# Fitting an antibody to the strands and loops of a BIG2 domain

The surface in question is a patch of short strands and adjoining loops on a BIG2 domain-containing protein from Lactobacillales. It is built largely from valine, threonine, serine and other small residues. The binder is an antibody Fv, the paired variable domains of a heavy and a light chain. All structures and binding effects here come from computation, not measurement.

Target sequence: MQRQAKIGSSGEVISPESVALNKTTLSLVVGSTETLVATILPANATNKNVTWSSSDSTIATVDTKGKVVAVKAGTTEITVNTVDGNKSAKCTLTVNEL

Starting design: VH: EVQLVQSGAEVKKPGESLKISCKGSGYSLNGLWVGWVRQMPGKGLEWMGMIFPGVSEPYYSEKFKVQVTISADKSISTAYLQWSSLKASDTAMYYCARPSEDTNNYLLYWGQGTLVTVSS VL: DIVMTQTPLSLSVTPGQPASISCRSSQSALDSNGIDNLHWYLQKPGQSPQLLIYEASNRASGVPDRFSGSGSGTDFTLKISRVEAEDVGVYYCMQKRGVLYTFGQGTKVEIK

Predicted complex (target, then binder):
């Protein structure tokens, strides 16, 4: 457990130091889905909210819970960012035709 | 509570057009694939195709590719199945179906079906 | 194209006796994540299909434990350990590959 030490303070904010994805590469066929899992350290970070993006949403979309939908053949990058501190992790997604 | 509510039964003649609907309620259809399944009288289930509303073009089974049009209106959480010219062989029950929120590996929610009868 | 073959196509069962339905696919249902994308549905008379078993062996919510699925790859089995009157209907296996959902031809289960 990691926390910021602050003399005389209570209710300390603990900021994310890193975020990681359960996969950094992923291969899907069109029509498949996969939910990426983000892990924030330290585990007791006060704000664990994240945002998700796809570099090309015409190839694959990602929702607010990390669910990736493969739409069209190609390659795209899925990125997660922490709201607090903008720590980042990426997954390279290849979408293949069936 | 997720529900798929389909438009009512249709009695049509050969050559007429038809568009039937599938409306999601409780939660929207947005962010999920929606598919269509045909069941001819006394026969089994046949997958026709699916669409990811607002994102994908429709995908079709090869059998149905030129026979029907699948579409969706994201703003009203509604998917459609459409014929430009019905044939008697289009007489069937038509179901819409949707996967779970977690995966699209299987169809979890099913509409009540729309019976289409095409006869001269 | 994927061909899904169910056997038998029709099954007449004495109440309380077991039943077994086979589904064979012309292409493996095992996906790149190690999941068998083979599922079982029941359509009771006059009703929409309902999910029974997903991903080869997992019972859907509310499905009694007398239903079980097994198999992997191209050969799958649905078993009903003790058939009850409410189990009457048509059972379908279904394989998903990408955007293709392919159903077997169905197995009608009746009580004799």

Residues are numbered sequentially along each chain, not by an antibody numbering scheme. The starting design has no reliably predicted position on the target.

## Light-chain S32I and L100D

Does a design with light-chain S32I and L100D outperform the start? No, it is predicted to underperform. CDR-L1 gains a hydrophobic side chain and CDR-L3 a negative charge, but neither design docks convincingly, so contacts cannot explain the drop. Both replacements are discarded.

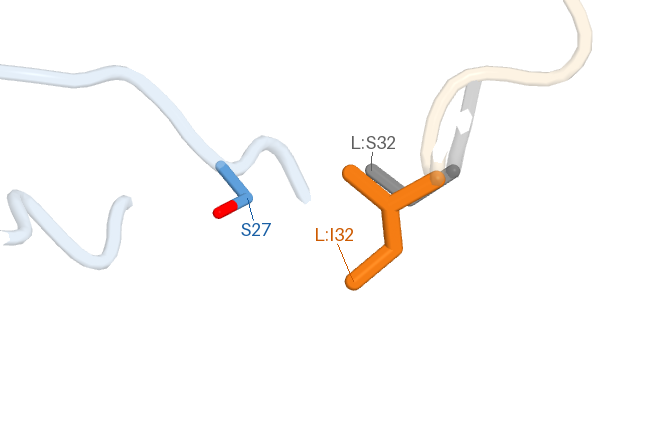
Light-chain S32I near target S27, with the old binder laid onto the new pose, the old side chain gray, the new one orange and the target's residues blue. These views use one predicted model apiece and draw its polar contacts as dashes; some don't hold up in repeat predictions, and the text doesn't count them.

## Light-chain N33P

Does light-chain N33P make the antibody bind more or less avidly? Less avidly, by prediction. Proline may constrain CDR-L1 awkwardly, though there is no trustworthy complex to check. The start remains the best design so far.

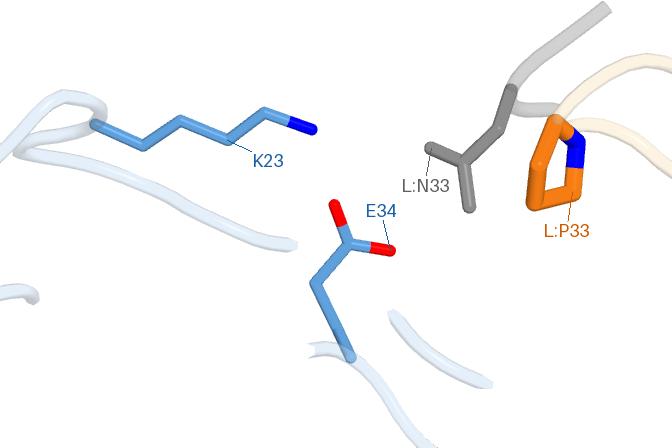
Light-chain N33P with target K23 and E34.

## Heavy-chain E57Q

Gain, loss or no change from heavy-chain E57Q? A large predicted gain. The antibody now takes a definite position, with this CDR-H2 glutamine resting against target V71. Glutamine has nearly the shape of glutamate but no charge, so it probably costs less to bury beside a valine. This becomes the best design so far.

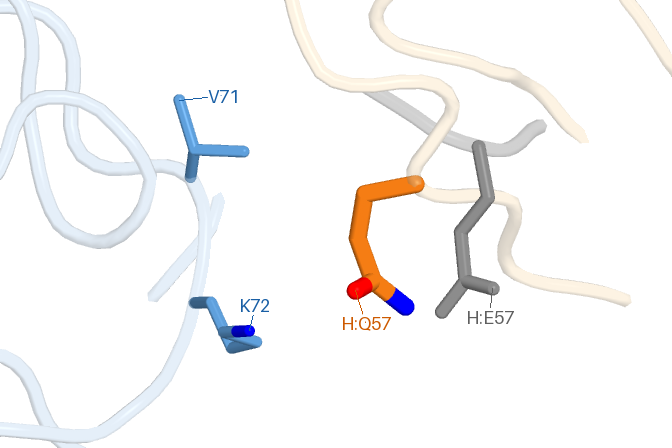
Heavy-chain E57Q with target V71 and K72.

## Heavy-chain V55H

Does heavy-chain V55H weaken the interaction? Yes, the modelled interaction weakens sharply. This CDR-H2 valine nestles against target T58 and V71, and with histidine the docking becomes uncertain. A larger, more polar ring probably fits that space poorly, and valine stays.

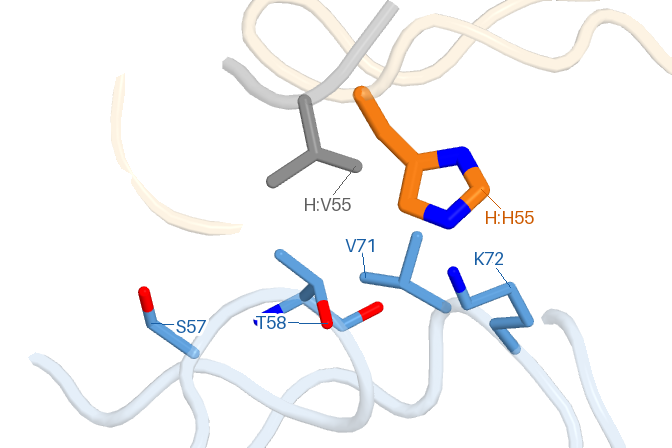
Heavy-chain V55H laid onto the earlier pose, with target S57, T58, V71 and K72.

## Light-chain K96S

How does light-chain K96S alter recognition of the target? Predicted recognition becomes far worse. The CDR-L3 lysine only grazes target G31, yet serine leaves no dependable pose. So faint a contact hardly explains the loss, although the lysine's reach or charge may matter. Lysine is kept.

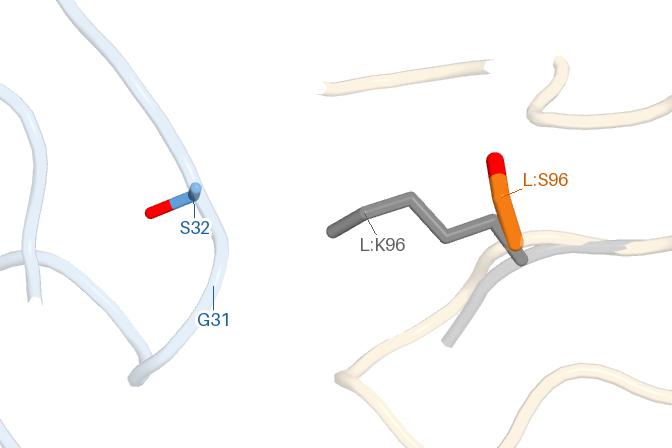
Light-chain K96S laid onto the earlier pose, with target G31 and S32.

## Light-chain G98E

Is it fair to say that light-chain G98E beats the best design so far? No, it is predicted to fall far short. The glycine brushes target V29, V30 and L98, whereas the glutamate design finds no clear placement and is dropped. A charge may be unwelcome among those hydrophobic residues, or CDR-L3 may need glycine's flexibility.

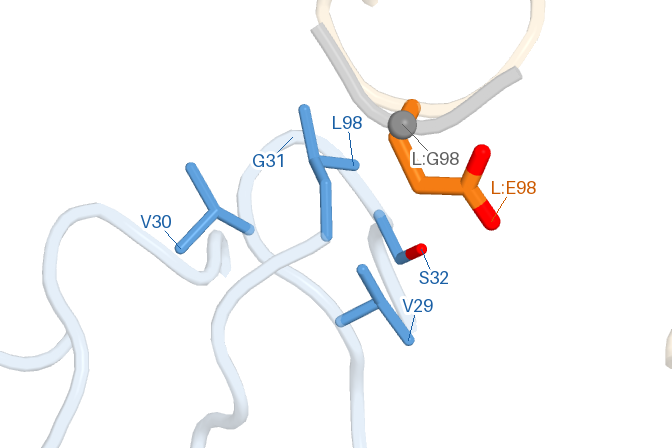
Light-chain G98E with target V29, V30, G31, S32 and L98.

## Heavy-chain F52T and Y59M

Do heavy-chain F52T and Y59M together give more or less avid binding? Much less avid, as computed. In CDR-H2, the phenylalanine covers target T61, V69 and V71, while the tyrosine leans on target V30 and hydrogen-bonds to the backbone of target V71.

Without both rings, the docking is unreliable. Lost packing and a lost hydrogen bond are plausible causes, but the two replacements cannot be judged separately. Neither is kept.

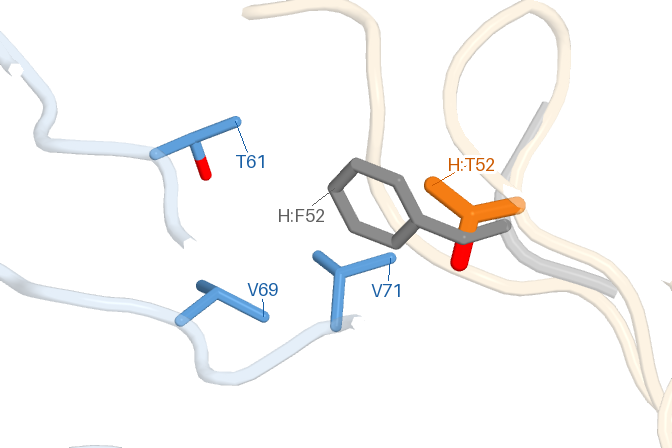
Heavy-chain F52T laid onto the earlier pose, with target T61, V69 and V71.

## Heavy-chain T103P

Is heavy-chain T103P a gain, a loss or neither? Neither, according to the prediction. Threonine and proline both just skim target T33, suggesting that this CDR-H3 side chain contributes little. Neighbouring heavy-chain N104 stops packing against target G31 at no evident cost. Threonine stays.

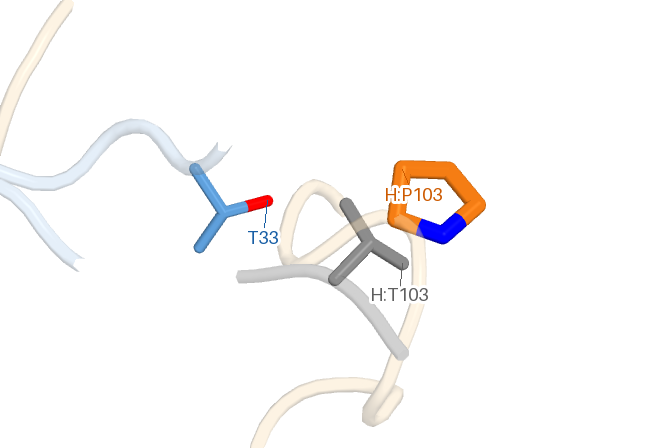
Heavy-chain T103P with target T33.

## Heavy-chain F52N

Does heavy-chain F52N loosen the interaction? Yes, it is expected to loosen greatly. Of the phenylalanine's partners, target T61, V69 and V71, asparagine keeps only V71. Heavy-chain Q57 and N104 also lose their packing against target V71 and G31, respectively.

New hydrogen bonds join the heavy-chain D102 backbone to target K67, and light-chain N33 to the target T33 backbone. They apparently cannot make up for the ring, and the design is set aside.

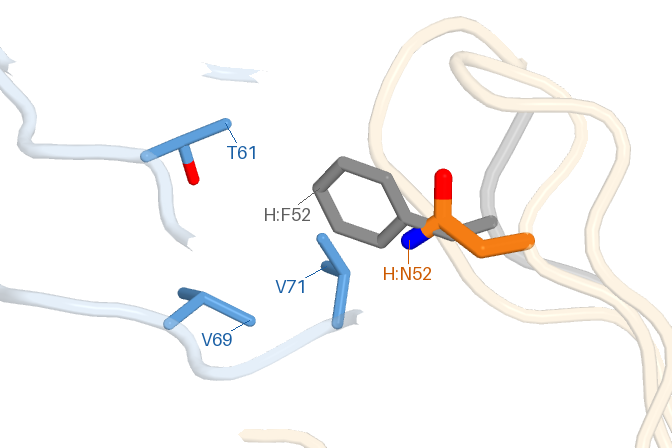
Heavy-chain F52N with target T61, V69 and V71.

## Heavy-chain V55Y

What does heavy-chain V55Y do to recognition? Modelled recognition worsens dramatically. Valine's fit against target T58 and V71 gives way to an ill-defined complex. Histidine fares similarly, suggesting too little room for a ring, so valine remains.

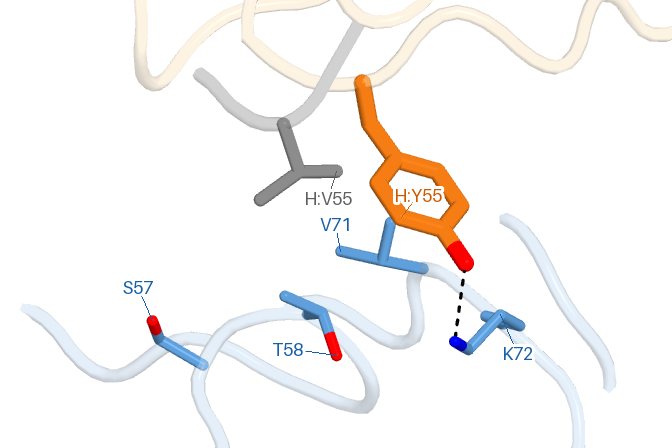
Heavy-chain V55Y with target S57, T58, V71 and K72.

## Heavy-chain F52W

Does heavy-chain F52W outperform the best design so far? No, its predicted binding is far poorer. Tryptophan preserves aromatic character, yet the antibody no longer docks with any certainty. The double ring is probably too bulky for the spot over target T61, V69 and V71. Phenylalanine is retained.

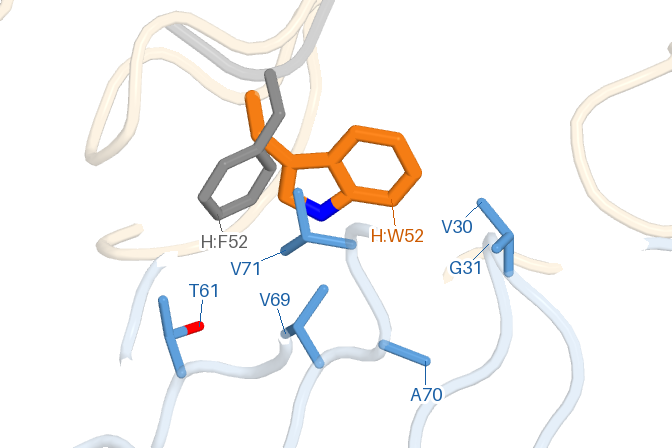
Heavy-chain F52W with target V30, G31, T61, V69, A70 and V71.

## Heavy-chain G31L

Is binding more or less avid with heavy-chain G31L? About equally avid, by prediction. This CDR-H1 glycine lies at the fringe of target K67 and V69, and leucine makes no lasting contact at all. The extra hydrophobic surface seems to find no partner and is not carried forward.

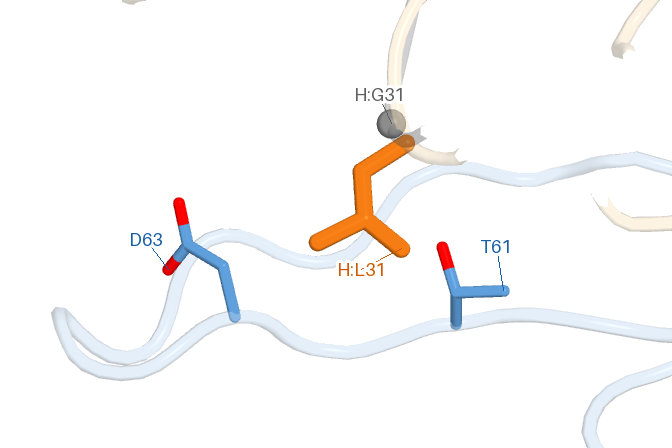
Heavy-chain G31L with target T61 and D63.

## Heavy-chain W33L

Gain, loss or no change from heavy-chain W33L? Essentially no computed change. The CDR-H1 tryptophan lies against target G31 and V71, while leucine has no consistent partner. Packing also disappears between heavy-chain F52 and target T61, and between heavy-chain N104 and target G31. The contacts do not explain why this costs so little. The best design so far stands.

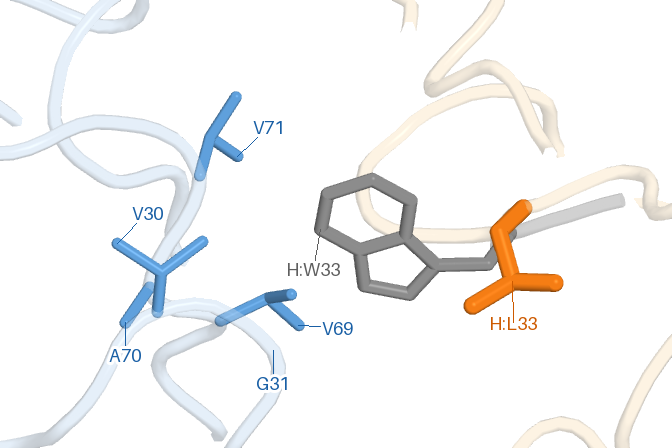
Heavy-chain W33L with target V30, G31, V69, A70 and V71.

## Heavy-chain W33T

Does heavy-chain W33T weaken the interaction? Yes, severely in the prediction. The tryptophan's contacts with target G31 and V71 go, along with any credible pose. Since leucine is tolerated, threonine may be too small or polar to support this part of the binding surface. It is discarded.

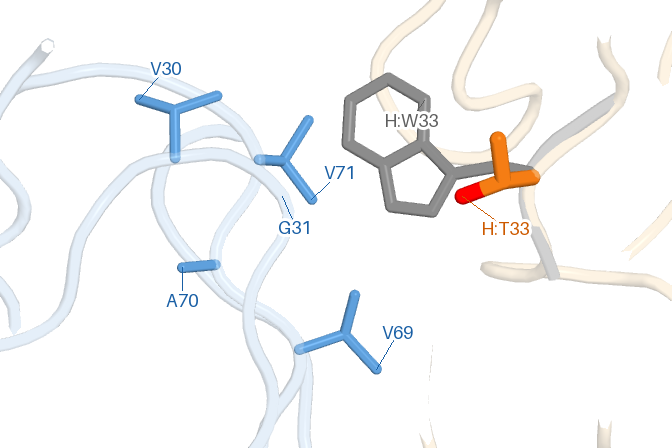
Heavy-chain W33T laid onto the earlier pose, with target V30, G31, V69, A70 and V71.

## Heavy-chain W33F and F52Y

How do heavy-chain W33F and F52Y alter recognition? Predicted recognition improves. Heavy-chain F33 still meets target G31 and trades target V71 for V69. Heavy-chain Y52 preserves the packing over target T61, V69 and V71 and adds a hydrogen bond to T61. Elsewhere, heavy-chain V55 and N104 give up packing against target T58 and G31, respectively.

Tyrosine's hydroxyl may suit the polar threonine beside the valines, and a smaller neighbouring ring may give it room. Neither replacement is tested alone, so neither gets sole credit. Both enter the best design so far.

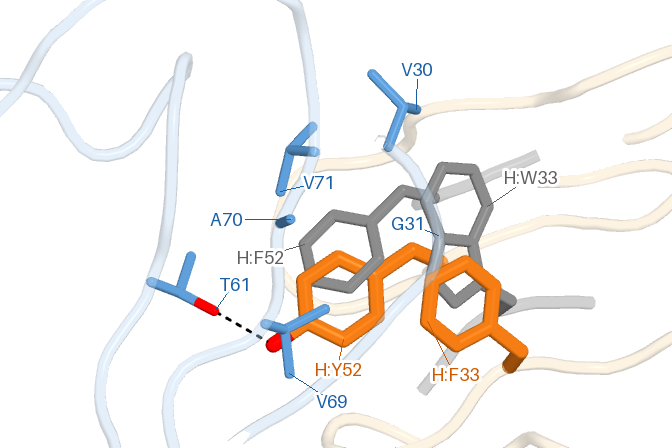
Heavy-chain F52Y and W33F with target V30, G31, T61, V69, A70 and V71.

## Heavy-chain N104T

Is it fair to say that heavy-chain N104T outperforms the best design so far? Yes, it is predicted to bind better. Both residues hydrogen-bond to the backbone of target G31, so the contacts alone do not explain the gain. The less flexible threonine may hold that CDR-H3 bond more steadily. It is carried forward.

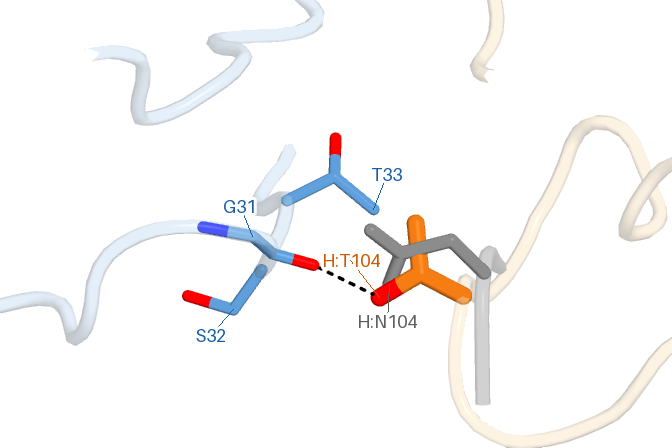
Heavy-chain N104T with target G31, S32 and T33.

## Light-chain N37S

Does the light-chain N37S design bind more or less avidly? It is expected to bind about equally well. Neither side chain at this CDR-L1 position stays in contact with the target, which fits a neutral result. Asparagine remains.

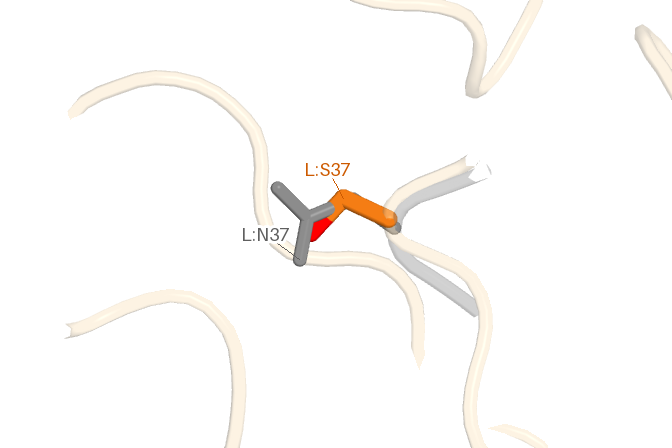
Light-chain N37S, with no target residue close enough to be drawn.

## Heavy-chain Y52S

Gain, loss or no change from heavy-chain Y52S? A large predicted loss. Tyrosine spans target T61, V69 and V71 and hydrogen-bonds to T61, while the serine design cannot be placed reliably. A hydroxyl is apparently of little use without the ring's reach and packing, so tyrosine stays.

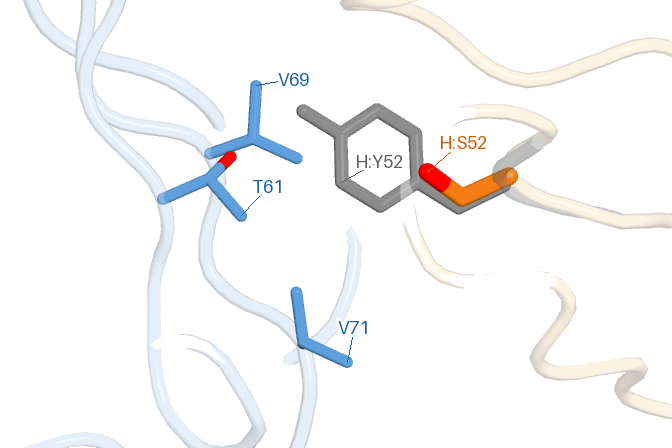
Heavy-chain Y52S laid onto the earlier pose, with target T61, V69 and V71.

## Heavy-chain W33F, F52Y, E57Q and N104T together

The best design overall carries these four heavy-chain replacements and an unchanged light chain. It is predicted to bind far better than the start, with a confidently modelled interface.

Final design: VH: EVQLVQSGAEVKKPGESLKISCKGSGYSLNGLFVGWVRQMPGKGLEWMGMIYPGVSQPYYSEKFKVQVTISADKSISTAYLQWSSLKASDTAMYYCARPSEDTTNYLLYWGQGTLVTVSS VL: DIVMTQTPLSLSVTPGQPASISCRSSQSALDSNGIDNLHWYLQKPGQSPQLLIYEASNRASGVPDRFSGSGSGTDFTLKISRVEAEDVGVYYCMQKRGVLYTFGQGTKVEIK

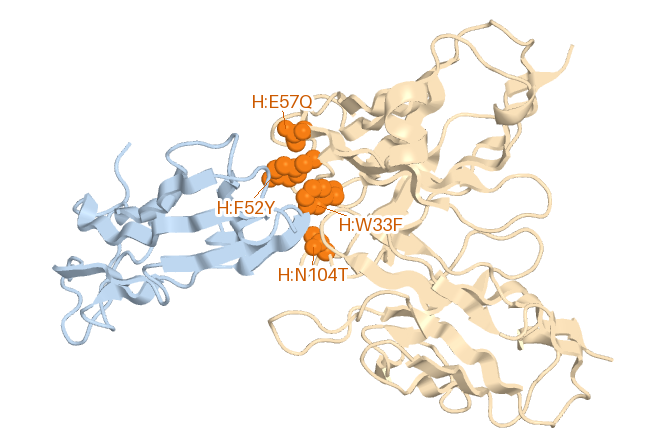
The whole final complex, with the target pale blue, the binder pale orange and the side chains that differ from the start as orange spheres.

## What this target wants from a binder

The predictions favor uncharged, well-sized side chains over target V30, V69 and V71, mostly from CDR-H2. Heavy-chain position 52 does best with a single aromatic ring, and the best pairing seen is tyrosine there with phenylalanine at heavy-chain position 33. Compact heavy-chain V55 rests on target S57 and V71, and neutral heavy-chain Q57 also meets V71. Heavy-chain Y59 and light-chain V99 cover target V30, while light-chain R97 lies against target L98.

Hydrogen bonds surround this packing. In the final model, heavy-chain T104 and light-chain K96 bond to the backbone of target G31, with threonine preferred to asparagine at the first position and lysine to serine at the second. Heavy-chain Y52 bonds to target T61, heavy-chain Y59 to the target V71 backbone, and the heavy-chain E101 backbone to target K67.

The predictions disfavor small polar residues or tryptophan at heavy-chain position 52, rings at heavy-chain position 55 and threonine at heavy-chain position 33. They also argue against glutamate at heavy-chain position 57 or light-chain position 98, both beside the target's valines.